Scientist: The target is segregation and condensation protein B: MSVDTEQPARPQALIGAALLAAGRPVRLRELAGVLGLGEDATLRAVQAFAAALEAAGLGITLEAVAGGYRLIVPPGLAGHLAPLLAPAPLPSLSNAALEVLAIIAYRQPVTRAEIEAMRGASAGTVLTLQERELVKVVGRSDAVGQPLLYGTTEKFLLEFGLGSLQDLPPLQGADFSHLLRS

The starting minibinder is: SKEEELMHLKNLYNQYSARYVMYWLLYKYRRLISDEEKEKYKKLAEEYKKKYQEAFKQIEELLAQ

Structure prediction before any mutation:
């Protein structure tokens, strides 16, 4: 029985293929285009696909990240794969770089001078964060000299598995830093 | 002085909360790491959570004076 059929690809198969082939998060609108469906129907198909992945138990799950969807290894299995994978953790960032990154993530858009005021120290690690594509220039301030404004990137969201900046953990007392800047 | 102590505590709060957030994210969301690395990030996140909360508490106490 040879049937190389012209049947429409099933939505779940197309979703899986698109996510695998893209090698990046795929937005709902992009999946809708691939499926030839409206966004509501596409969302329902994505949800059914995620459920089918869970039921199959084959070491693949769907993650909503950076405004899109991607295939990942479930967290419970990831540790078993470390020997297989190259030891390439998130590039080693100094504690100073982590501090600057967190300030940008919570305070963007923000100038280097503002970051330094919040730290009480130099923010030279902004350059390191730019080189690693975790932060980017998002504009210029209206202040004298029109200094650069920094924000986080899509890569920041990807590296930390965030669906959006709203997924950042709440901090007790985050508001007080604005009151203590003087 | 009170002003100097407040500035010091603010710097500690910013440092410790930033480290907490990043280690917490690594623990919760970083994929494809060994169980040993995951446990390491968990312990670091817990350590810095305690430190930033203590700094915040001390700031509150200082401002209440």
């Amino acid at each position: 029985m040879s049937v190389d059929t012209e049947q429409p690809a099933r939505p779940q198969a197309l979703i899986g293929a698109a996510l695998l082939a893209a090698g990046r998060p795929v937005r709902l609108r992009e999946l809708a285009g691939v499926l030839g469906l409206g966004e509501d129907a596409t969302l329902r198909a994505v949800q059914a696909f995620a459920a089918a992945l869970e039921a199959a138990g084959l070491g693949i799950t769907l993650e909503a990240v950076a405004g899109g969807y991607r295939l990942i290894v479930p967290p419970g299995l990831a540790g078993h794969l470390a020997p297989l994978l190259a030891p390439a953790p998130l590039p080693s960032l100094s504690n100073a770089a982590l501090e600057v990154l967190a300030i940008i993530a919570y305070r963007q858009p923000v100038t280097r001078a503002e970051i330094e005021a919040m730290r009480g120290a130099s923010a030279g690690t902004v350059l390191t964060l730019q080189e690693r594509e975790l932060v980017k220039v998002v504009g210029r301030s209206d202040a004298v000299g029109q200094p650069l404004l920094y924000g986080t990137t899509e890569k920041f969201l990807l590296e930390f598995g965030l669906g959006s900046l709203q997924d950042l953990p709440p901090l007790q007392g985050a508001d007080f830093s604005h009151l203590l800047r003087s | 002085s009170k002003e100097e102590e407040l500035m010091h505590l603010k710097n500690l709060y910013n440092q410790y909360s930033a480290r907490y957030v990043m280690y917490w994210l690594l623990y919760k969301y970083r994929r494809l790491i060994s169980d040993e690395e995951k446990e390491k990030y968990k312990k670091l996140a817990e350590e810095y959570k305690k430190k930033y909360q203590e700094a915040f508490k001390q700031i509150e106490e200082l401002l209440a004076q």

Colleague: All structures and binding effects here are computed, not measured.

Scientist: Binder L32, in a loop, touches target V73, A78 and L85. Is L32E a predicted upgrade?

Colleague: No, more of a sidegrade, so the parent stays. Glutamate keeps only A78, suggesting this greasy patch contributes little here.

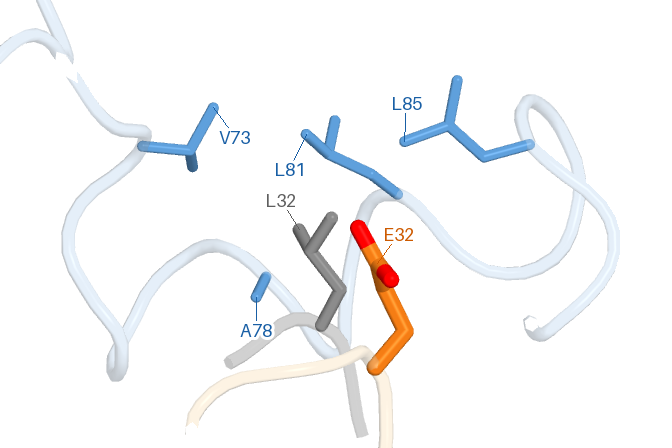
L32E near target V73, A78 and L85, with the old side chain gray, the new orange and the target blue. Throughout, dashed lines are the polar contacts of just the one model drawn; the discussion ignores those that don't recur across predictions.

Scientist: Binder R30 touches target L90 and hydrogen-bonds to A88's backbone; binder R31 meets target E63, R70 and I72. Is the R30S/R31K variant predicted to bind more strongly?

Colleague: No, it appears comparable and isn't kept. Lysine preserves the E63 salt bridge and I72 contact. Serine makes no lasting contact, so R30 seems dispensable.

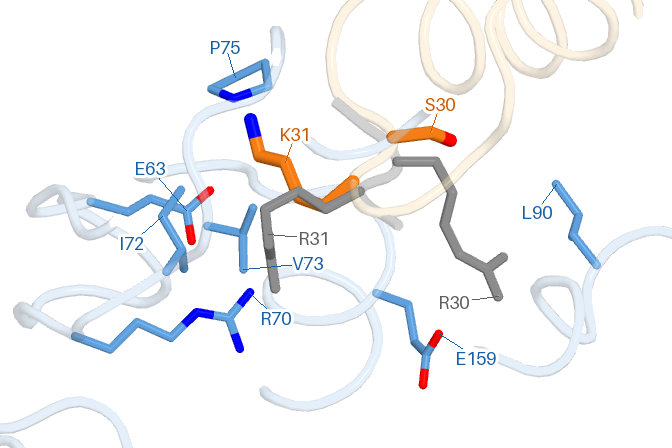
R30S and R31K near target E63, I72 and L90.

Scientist: Binder Y13 hydrogen-bonds to target Q172's backbone, and binder L25 lies against target F160 and P169. Does Y13R with L25K weaken predicted binding?

Colleague: Yes, greatly, leaving no reliable placement. Burying lysine among hydrophobic residues may be costly, though Y13R could also be responsible.

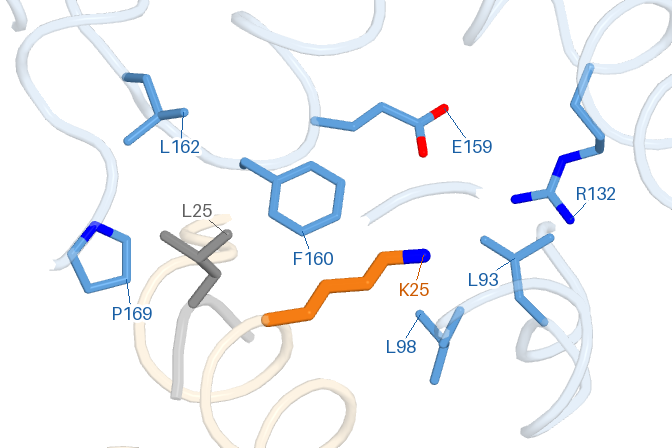
L25K near target F160, L162 and P169.

Scientist: Binder I33 grazes target A78 and G79, and binder K38 grazes target P75. Does I33V with K38R raise, lower or preserve predicted binding?

Colleague: Preserves it, and the parent stays. Valine still skims the same residues and arginine finds no steady partner. Both positions look peripheral.

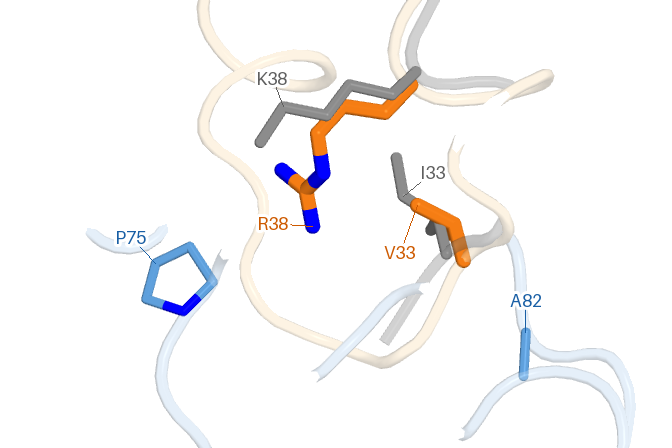
I33V and K38R near target P75 and A82.

Scientist: Binder Y13, N14 and R30 hydrogen-bond to the target backbone at Q172, M118 and A88, respectively. Is Y13F/N14K/R30M a predicted upgrade?

Colleague: No, a large downgrade, with no dependable binding arrangement. Since R30 seemed dispensable, I suspect losing the tyrosine hydroxyl or asparagine amide.

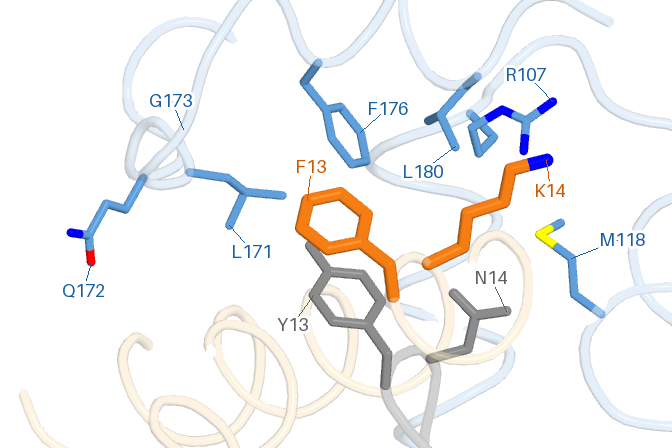
Y13F and N14K near target M118 and Q172.

Scientist: Binder S17 sits against target L171, and binder R30 contacts target A88 and L90. Is the S17L/R30S variant predicted to bind more strongly?

Colleague: No, it appears far weaker, and its placement is uncertain. R30S was tolerated earlier, which points to leucine crowding a tight spot.

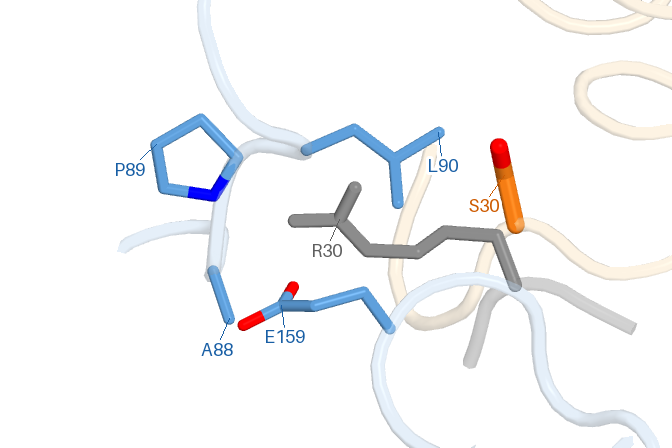
R30S near target A88, P89 and L90.

Scientist: Binder W24 rests on target P169. Does W24Y weaken predicted binding?

Colleague: No, it is essentially unchanged, and the parent stays. Tyrosine still covers the proline, apparently enough in this pose.

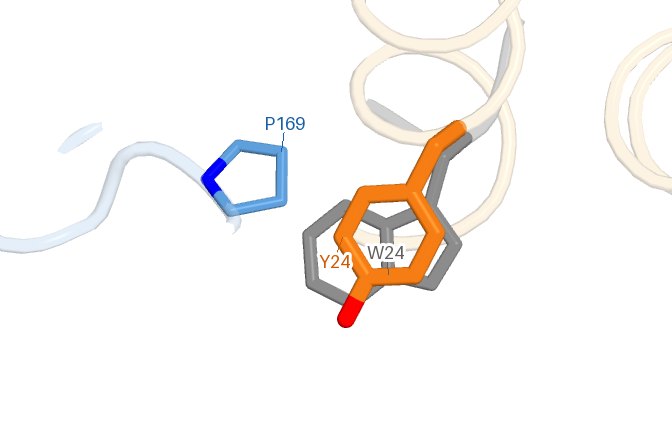
W24Y beside target P169.

Scientist: Binder A18 touches target E99, and binder R31 pairs with target E63, near R70 and I72. Does A18T with R31K raise, lower or preserve predicted binding?

Colleague: Raises it, making this the parent. Threonine stays against E99, while the binder shifts and lysine pairs with target E159. Binder V21 gains target A102 and binder W24 gains target L162, though some other contacts go. The new seating may explain the gain, but neither edit is isolated.

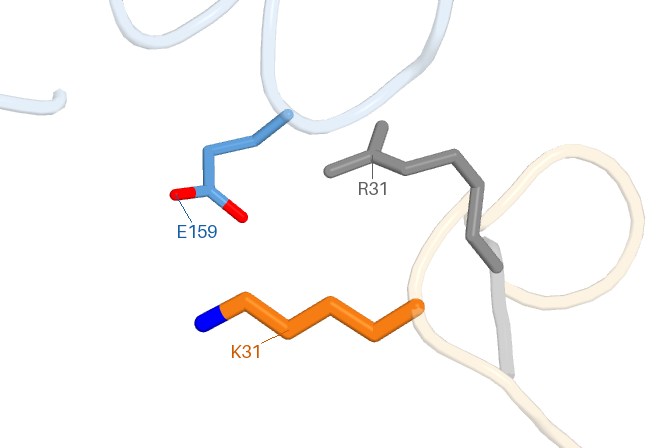
R31K near target E159, with the old binder overlaid on the new pose.

Scientist: Binder W24 now touches target L162, L168 and P169. Is W24H a predicted upgrade?

Colleague: No, a downgrade. Histidine keeps only P169, the pose moves, and binder K31 loses its salt bridge. A smaller, more polar ring probably covers this hydrophobic patch poorly.

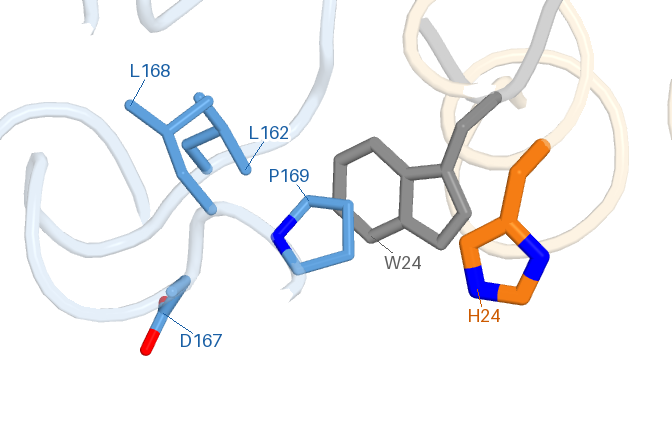
W24H near target L162, L168 and P169.

Scientist: Binder Y20 touches target P169 and L171. Binder Y52 touches target L171 and hydrogen-bonds to Q172's backbone, while binder Q53 brushes Q172. Is the Y20F/Y52I/Q53E variant predicted to bind more strongly?

Colleague: No, it appears weaker. Phenylalanine keeps its contacts and glutamate still brushes Q172, but isoleucine loses the hydrogen bond and hardly reaches the target. That makes Y52I the likeliest cause.

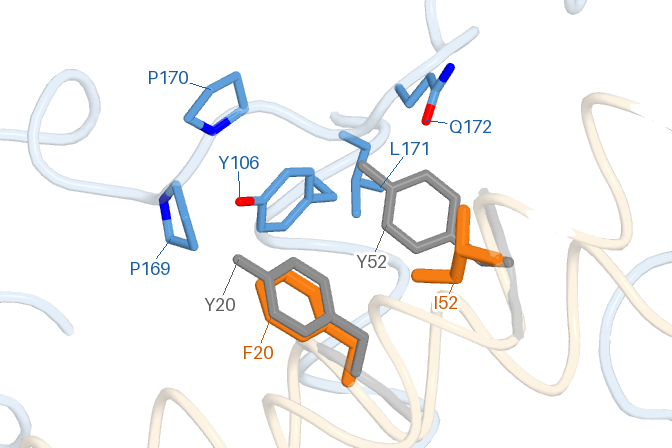
Y20F and Y52I near target P169, L171 and Q172.

Scientist: Binder L32 touches target L85, and binder F56 touches target Q172, G173 and F176. Does L32F with F56L weaken predicted binding?

Colleague: Yes, it comes out weaker. L56 keeps those neighbors and F32 adds target A78 and L81, but binder W24 and L25 lose hydrophobic contacts. Extra bulk in the loop may disturb their fit.

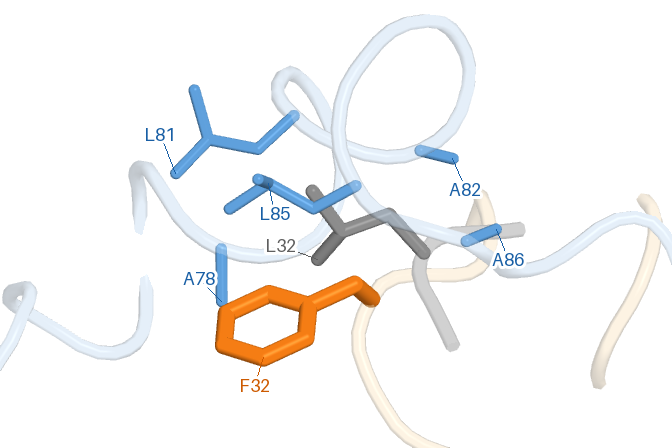
L32F near target A78, L81 and L85.

Scientist: Binder L25 touches target A102, F156 and F160; binder L26 and L32 touch target L98 and L85, respectively. Does L25Y/L26F/L32R raise, lower or preserve predicted binding?

Colleague: Lowers it sharply, with no trustworthy pose. The rings may overfill snug sites, though the arginine could contribute.

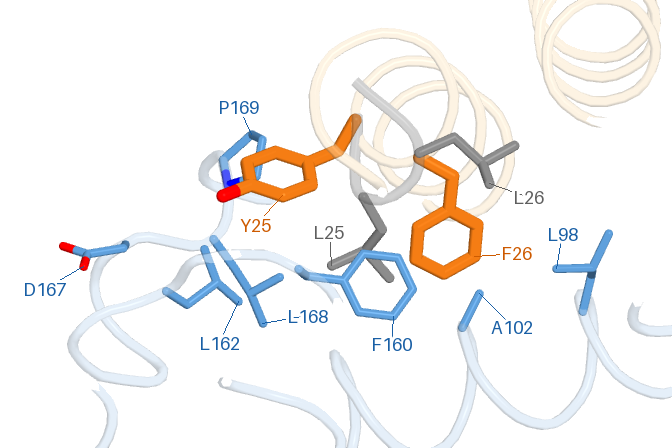
L25Y and L26F near target L98, A102 and F160.

Scientist: Binder L63, on the second helix, touches target F176. Is L63F a predicted upgrade?

Colleague: Yes, an upgrade, and it becomes the parent. Phenylalanine shows no steady target contact here, so the contacts don't explain why.

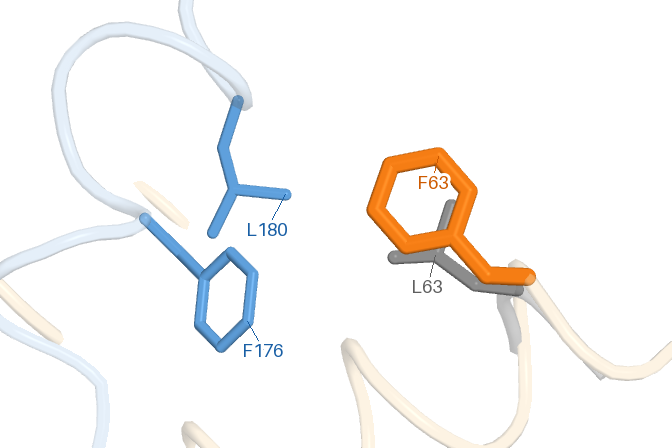
L63F near target F176 and L180.

Scientist: Binder Y20 lies on target P169 and L171, and binder W24 on target L162, L168 and P169. Is the Y20H/W24F variant predicted to bind more strongly?

Colleague: No, it appears much weaker. Histidine only skims its partners, and phenylalanine retains just P169. Shrinking both rings probably leaves this hydrophobic stretch poorly covered.

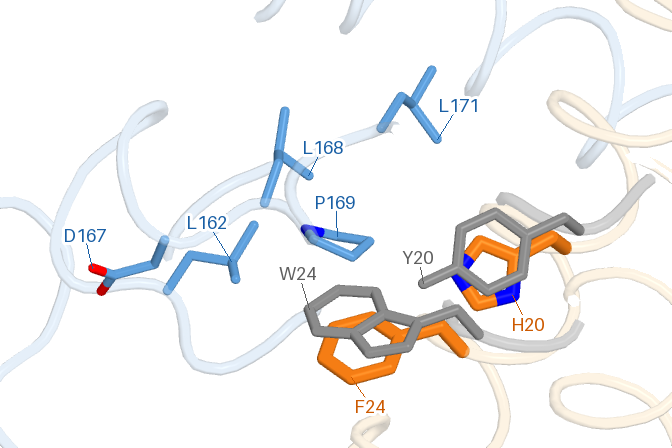
Y20H and W24F near target L162, P169 and L171.

Scientist: Binder K28 and K31 graze target E159, with K28 also near target F160. Binder R30 now contacts target E159 and G161 and pairs with E63, close to the like-charged R70. Does K28M/R30Y/K31A weaken predicted binding?

Colleague: No, it strengthens it, giving a new parent. Methionine brushes target F160, G161 and L162, tyrosine settles against target L90, and alanine makes no lasting contact. Binder Y13 gains target F176 and a hydrogen bond to G173's backbone. Uncharged side chains may suit this largely hydrophobic edge, but no single edit can be credited.

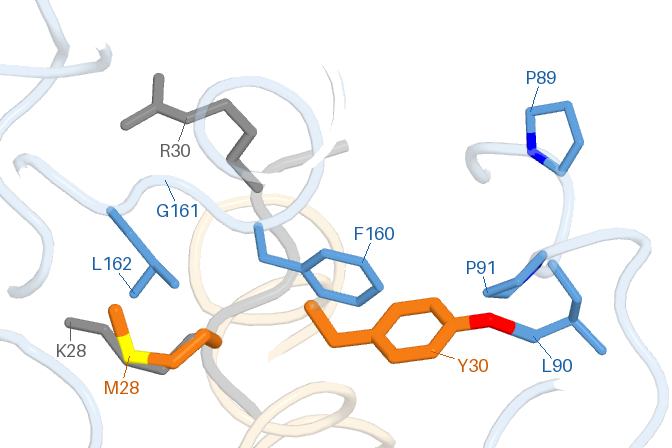
K28M and R30Y near target L90, F160 and L162, with the old binder overlaid on the new pose.

Scientist: Binder L6 touches target L180, and binder F56 touches target Q172, G173, F176 and L179. Does L6F with F56L raise, lower or preserve predicted binding?

Colleague: Preserves it, so the parent stays. F6 keeps L180, L56 loses L179, and binder Y13 loses its G173 bond. Leucine seems adequate at 56, hinting that L32F caused the earlier drop.

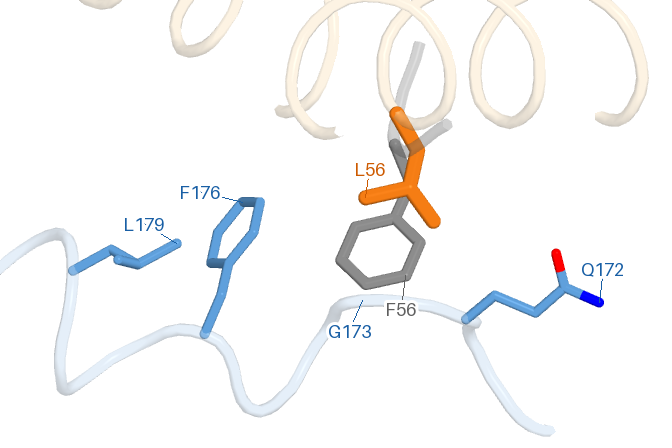
F56L near target Q172, G173, F176 and L179.

Scientist: Which design is best overall?

Colleague: That parent, carrying A18T, K28M, R30Y, R31A and L63F. It is predicted to bind far better than the start, with a confidently modelled interface: SKEEELMHLKNLYNQYSTRYVMYWLLYMYYALISDEEKEKYKKLAEEYKKKYQEAFKQIEELFAQ

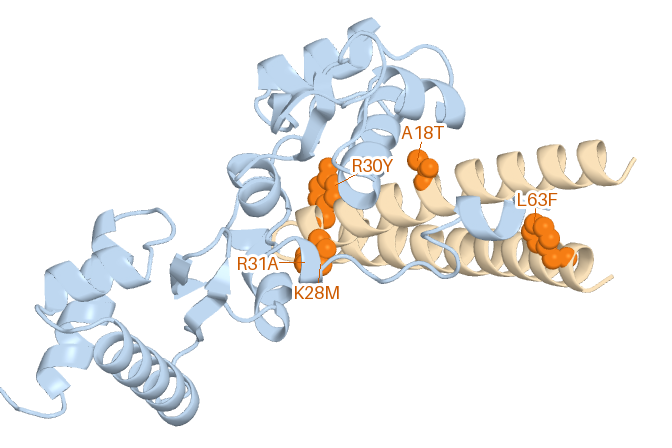
The final complex, with the target pale blue, the binder pale orange and changed side chains as orange spheres.

Scientist: What does this target want from a binder?

Colleague: The predictions favor hydrophobic coverage from the binder's first helix: large aromatics at 20 and 24 over target L162 and L168–L171, valine at 21 against target A102 and Y106, and leucines at 25 and 26 against target F156, F160 and L98. They favor tyrosines at binder 13 and 52, hydrogen-bonding to target Q172's backbone, and hydrophobic residues at binder 56, 59 and 63 along target F176–L180. Threonine at binder 18 and uncharged residues at 28, 30 and 31 also fare well.

Avoid histidine at binder 24. More tentatively, since those edits came in groups, avoid bulk at 17, charge or large rings at 25, and replacing Y13, N14 or Y52.